User: What surface does this nanobody cover on its target, a PadR-family DNA-binding transcriptional regulator from Halobacteria?

Target: MYDLTGFQRDLLLVVAGLEEPHGLAIKEKMEDYYEKEVHHGRLYPNLDTLVEKGLIEKGERDKRTNYYTLTARGDREITDRQEWEGAYLSE

Starting nanobody: QVQLVETGGGLVQPGGSLRLSCAASGFTVSNIFIGWARQVPGKGLEWVSRIYPGGNAFYQDSVKGRFTISRDNAKSTVYLQMNSLKPEDTAVYYCAKFVLEGRTFGFLWGQGTQVTVSS

Advisor: It covers a mostly helical surface, where the target's nonpolar Leu13, Val14, Ala16 and Leu18 lie alongside charged residues such as Glu35 and Asp75. All structures and binding outcomes here are computed, and none has been measured. Each variant is built on the baseline, the best design so far.

User: Does F58W favour binding? The binder's Phe58, in CDR2, rests against target Ala72 and Asp75.

Advisor: It is predicted to disfavour binding strongly. No reliable pose emerges, but tryptophan may be too bulky here.

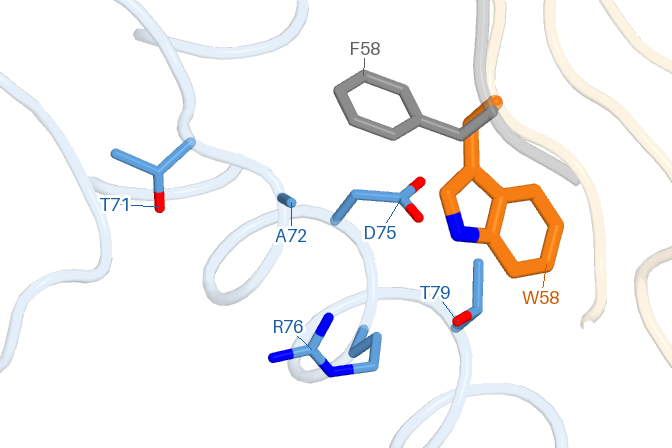
F58W laid onto the baseline pose, with the old side chain gray, the new one orange and target residues, including Ala72 and Asp75, blue. Throughout, dashed lines are the polar contacts of just the one model drawn; the description keeps to bonds found in a majority of the models.

User: Would Y52R bind less well? This CDR2 tyrosine contacts target Ala16, Leu70 and Asp75, hydrogen-bonding to the last.

Advisor: Yes, far less well, by prediction. The pose is uncertain; a flexible, charged chain probably cannot replace the ring's packing.

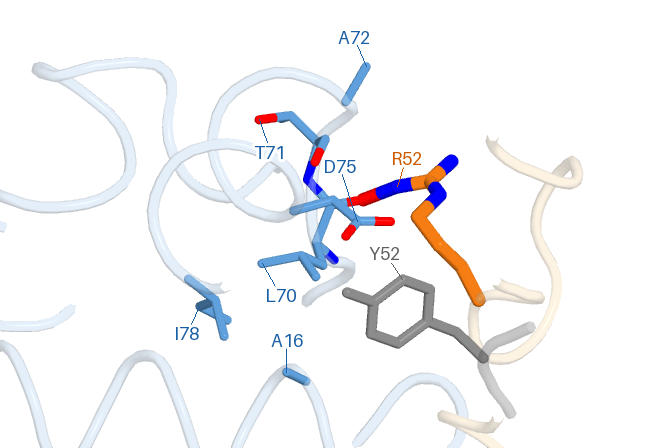
Y52R near target Ala16, Leu70 and Asp75.

User: How does P53D fare? This CDR2 proline lies against target Gly17, Leu18 and Glu19.

Advisor: It is expected to fare much worse, with no dependable placement. Aspartate may repel the target's Glu19 or alter the loop's shape.

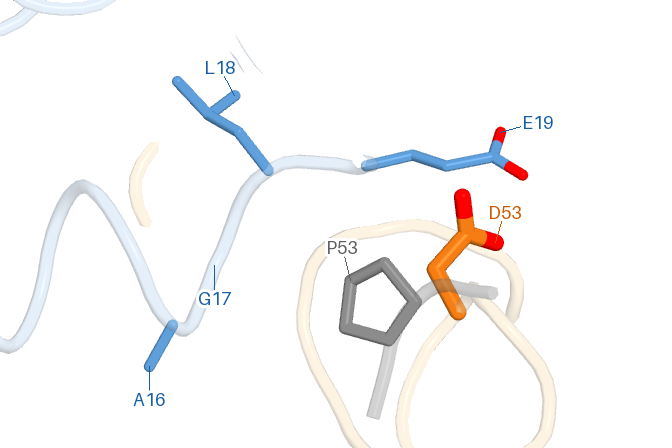
P53D laid onto the baseline pose, beside target Gly17, Leu18 and Glu19.

User: How does binding shift, if at all, with F58S, which removes the ring touching target Ala72 and Asp75?

Advisor: Predicted binding shifts downward, and the pose is unresolved. With both serine and tryptophan losing, phenylalanine's size and shape seem to suit this site.

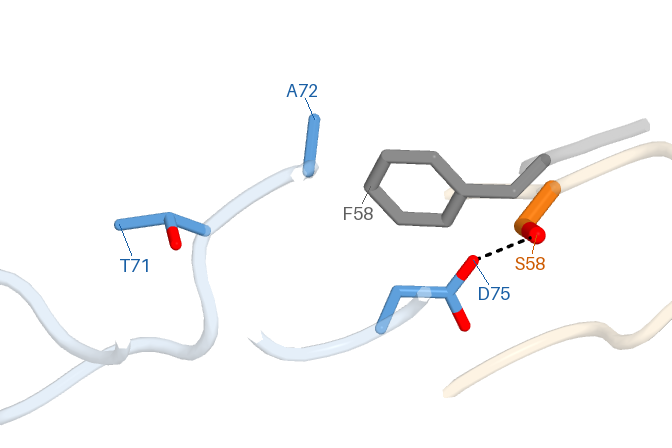
F58S near target Ala72 and Asp75.

User: Does L100D favour binding? This CDR3 leucine touches target Val14, Leu18 and Lys29, and its backbone hydrogen-bonds to that lysine.

Advisor: It heavily disfavours modelled binding. No convincing pose forms, plausibly because burying a charge among nonpolar residues is costly.

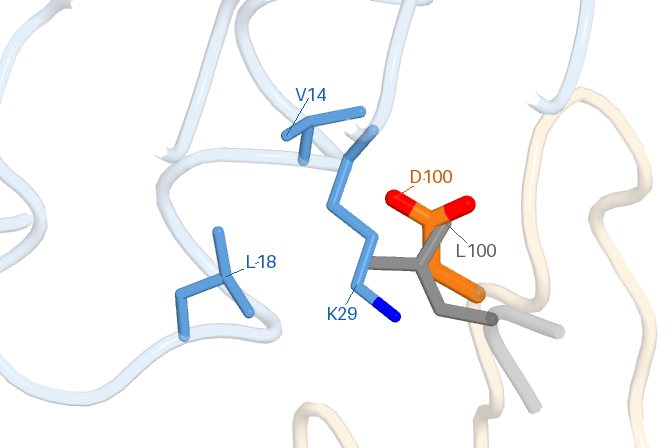
L100D laid onto the baseline pose, beside target Val14, Leu18 and Lys29.

User: Would F107Y bind less well? This CDR3 phenylalanine leans on target Gln82.

Advisor: Yes, it is predicted to bind less well. Tyrosine still meets Gln82, while elsewhere the binder loses contacts with target Ala16, Gly17 and Leu18 and gains others with Thr71 and Tyr33. The added hydroxyl may nudge the binder out of position.

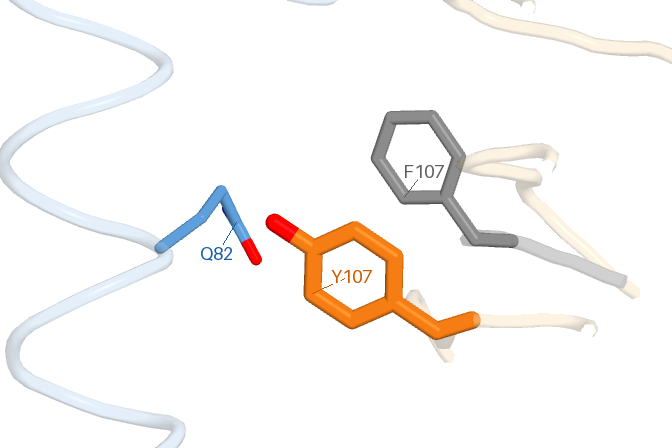
F107Y beside target Gln82.

User: How does R103L fare? This CDR3 arginine forms a salt bridge with target Glu35 and a hydrogen bond to target Tyr33's backbone.

Advisor: It fares far worse in the predictions. The pose is uncertain, but leucine's side chain can make neither interaction, which likely matters.

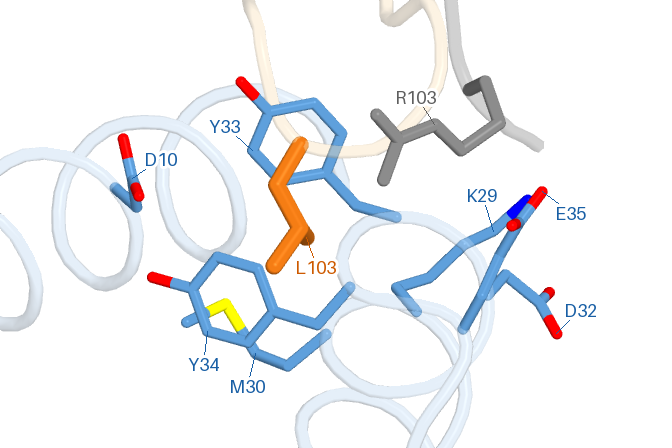
R103L laid onto the baseline pose, near target Tyr33 and Glu35.

User: How does binding shift with N56R? This CDR2 asparagine has no consistent target contact.

Advisor: Computed binding shifts upward, so N56R joins the baseline. Arginine hydrogen-bonds to the backbone of target Leu70, probably thanks to its longer reach. The binder's Asn31 also gains a hydrogen bond to target Glu19.

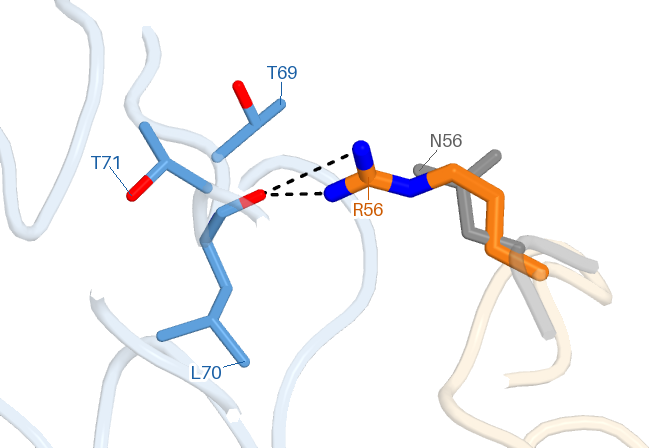
N56R beside target Thr69, Leu70 and Thr71.

User: Does V29I/F33W/G102P favour binding? In CDR1, Val29 makes no lasting contact and Phe33 meets target Ala16 and Ile78; CDR3's Gly102 grazes target Asp32 and Tyr33.

Advisor: The combination disfavours predicted binding. Isoleucine stays out of contact, tryptophan adds target Leu13, and proline rests on Asp32. However, binder Leu100 loses target Val14, and binder Phe105 loses Leu13. CDR3 packing may be disturbed, though no single mutation can be blamed.

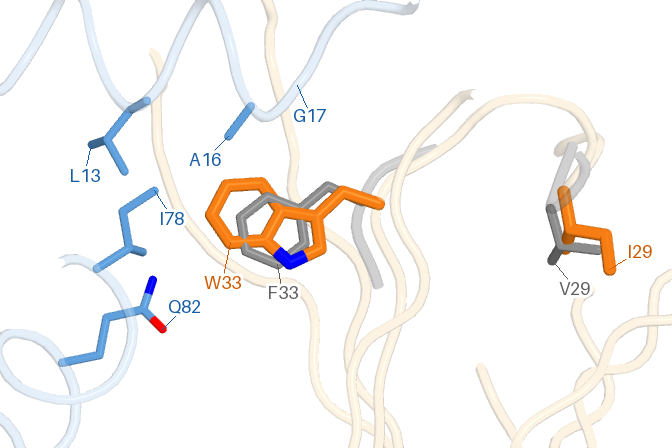
F33W and V29I with target Leu13, Ala16 and Ile78.

User: Would Y52I, replacing the tyrosine against target Ala16, Leu70 and Asp75, bind less well?

Advisor: Yes, modelled binding is far weaker. Isoleucine keeps only Leu70, suggesting that nonpolar character is insufficient without tyrosine's reach and hydrogen bond.

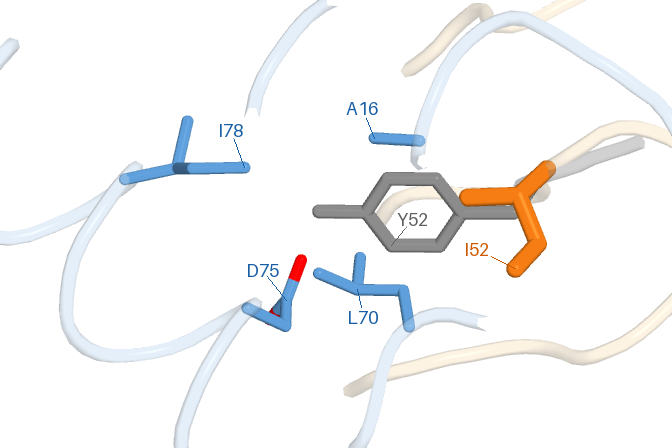
Y52I near target Ala16, Leu70 and Asp75.

User: How does N31H/L100M/F105N fare? CDR1's Asn31 hydrogen-bonds to target Glu19. In CDR3, Leu100 touches target Val14, Leu18 and Lys29, and Phe105 covers target Asp10, Leu13, Val14 and Tyr33.

Advisor: It is predicted to fare much worse. Histidine only brushes target Gly17, methionine moves to Leu13, Val14 and Tyr33, and asparagine scarcely reaches Tyr33. Losing the hydrogen bond and the ring's nonpolar cover could both contribute, but their effects cannot be separated.

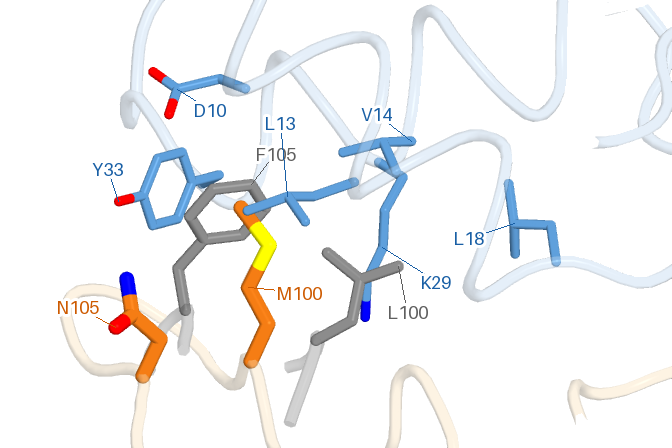
L100M and F105N near target Leu13, Val14 and Tyr33.

User: How does binding shift with R56N/R103K/F107L? These binder residues currently contact the target's Leu70 backbone, Glu35 and Gln82, respectively.

Advisor: Expected binding shifts downward. Lysine keeps Glu35 and makes a backbone hydrogen bond to target Tyr33, and leucine keeps Gln82, but the hydrogen bonds to target Leu70 and Glu19 disappear. Undoing N56R probably contributes; the other mutations' effects are unclear.

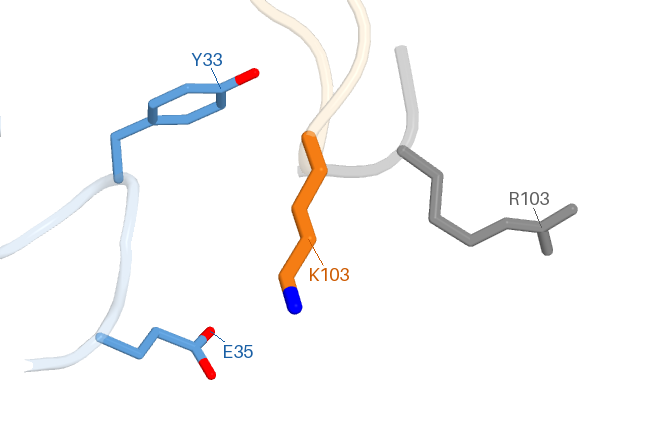
R103K near target Tyr33 and Glu35, with the old binder laid onto the new pose.

User: Does F98L favour binding? This CDR3 phenylalanine sits on target Leu13 and Gly17.

Advisor: It neither favours nor disfavours predicted binding, so the baseline stands. Leucine retains Leu13, which binder Leu100 now also touches, while some neighbouring contacts fade. The ring seems dispensable.

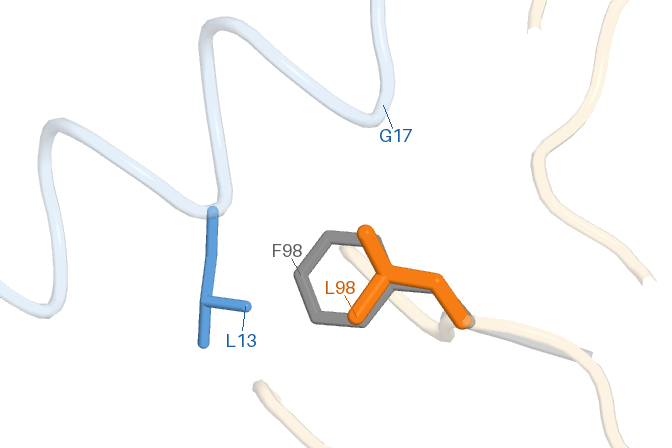
F98L beside target Leu13 and Gly17.

User: Would F105L bind less well, given the ring's contacts with target Asp10, Leu13, Val14 and Tyr33?

Advisor: No, it is predicted to bind better, and F105L is carried forward. Leucine keeps all but Val14, and binder Gly102 gains a backbone-to-backbone hydrogen bond with target Tyr33. A smaller nonpolar side chain may let CDR3 settle closer.

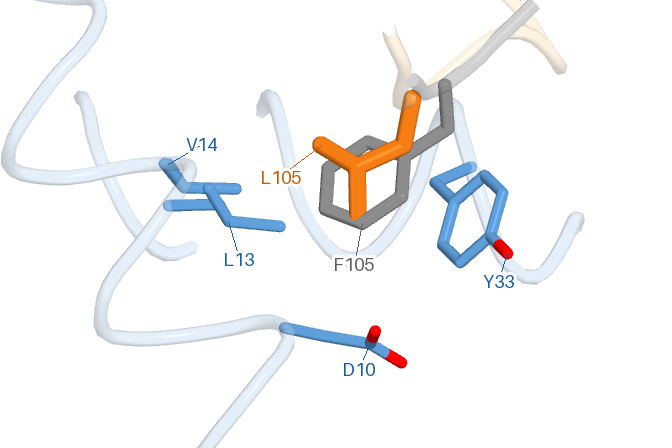
F105L among target Asp10, Leu13, Val14 and Tyr33.

User: How does Y52H fare? The tyrosine still spans target Ala16, Leu70 and Asp75.

Advisor: It fares far worse in the modelling. Histidine preserves the Leu70 contact and the hydrogen bond to Asp75 but misses Ala16. That bond is apparently not enough without tyrosine's fuller packing.

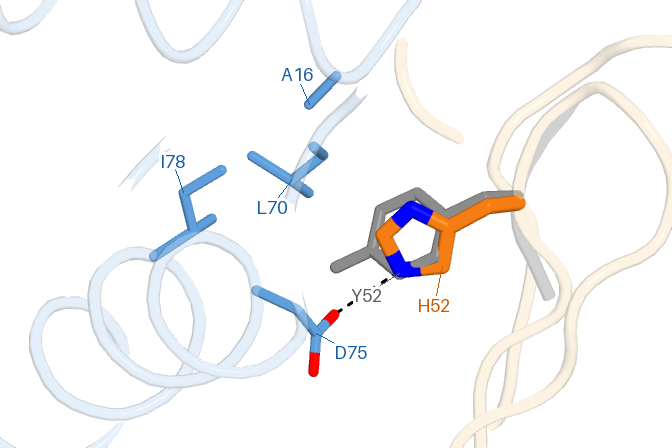
Y52H near target Ala16, Leu70 and Asp75.

User: How does binding shift with F33M/F98L/G102H? Binder Phe33 touches target Ala16 and Ile78, binder Phe98 touches target Leu13 and Gly17, and the glycine has its backbone bond to target Tyr33.

Advisor: Predicted binding shifts upward, and all three enter the baseline. Methionine just skims Ala16, and leucine keeps Leu13. The backbones of binder His102 and Arg103 now hydrogen-bond to target Asp32, and binder Leu105 reaches target Val14. CDR3 may sit better, but no mutation earns individual credit; F98L alone was neutral earlier.

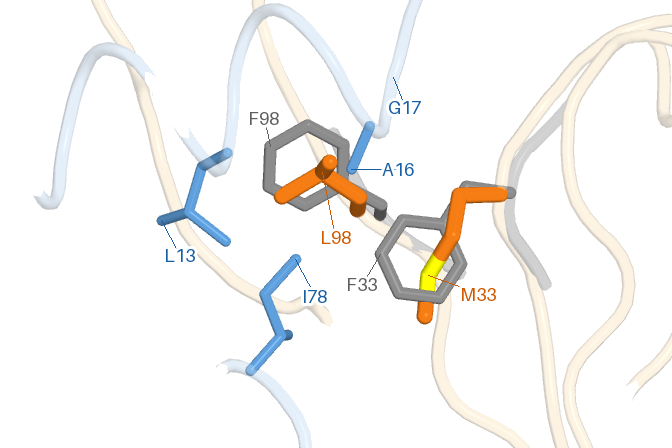
F98L and F33M near target Leu13, Ala16, Gly17 and Ile78.

User: Does L100W favour binding? The leucine now lies against target Gly17, Leu18 and Lys29.

Advisor: It strongly disfavours computed binding, so leucine stays. Tryptophan keeps those contacts and adds target Val14, but hydrogen bonds to target Glu19 and Asp32 vanish. New framework contacts with target Gly86 and Ser90 suggest that its bulk tilts the binder.

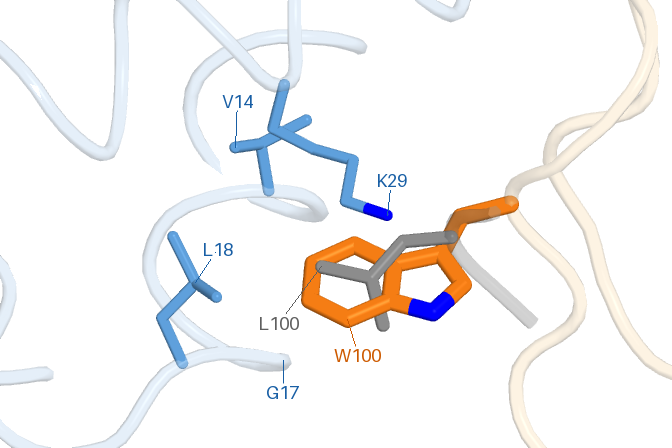
L100W beside target Val14, Gly17, Leu18 and Lys29.

User: Which design is best overall?

Advisor: F33M/N56R/F98L/G102H/F105L, which is predicted to bind far better than the start and has a confidently modelled interface.

Its sequence: QVQLVETGGGLVQPGGSLRLSCAASGFTVSNIMIGWARQVPGKGLEWVSRIYPGGRAFYQDSVKGRFTISRDNAKSTVYLQMNSLKPEDTAVYYCAKLVLEHRTLGFLWGQGTQVTVSS

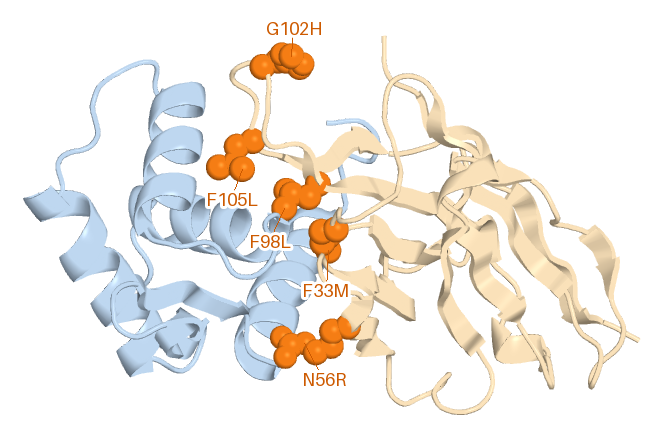
The whole final complex, with the target pale blue, the binder pale orange and side chains that differ from the start as orange spheres.

User: What does this target want from a binder?

Advisor: In CDR2, the predictions favour Tyr52 for combined packing and hydrogen bonding at target Ala16, Leu70 and Asp75. They also favour the binder's compact Pro53 beside target Leu18, its Phe58 ring on target Ala72, and its long Arg56 reaching the target's Leu70 backbone. Binder Arg50 forms a salt bridge with target Asp75, and framework Trp47 covers target Thr79, Gln82 and Glu83, though neither is varied here.

In CDR3, they favour leucines at 100 and 105 over the target's nonpolar patch, and accept leucine or phenylalanine at 98. Binder Arg103 suits target Glu35, and phenylalanine is preferred to tyrosine at 107. Binder Met33 and His102 are supported only as part of a combination.

Avoid aspartate at binder positions 53 and 100, tryptophan at 58 and 100, serine at 58, leucine at 103, and arginine, isoleucine or histidine at 52. Extra contacts from a larger side chain can come with weaker predicted binding when interactions elsewhere are lost.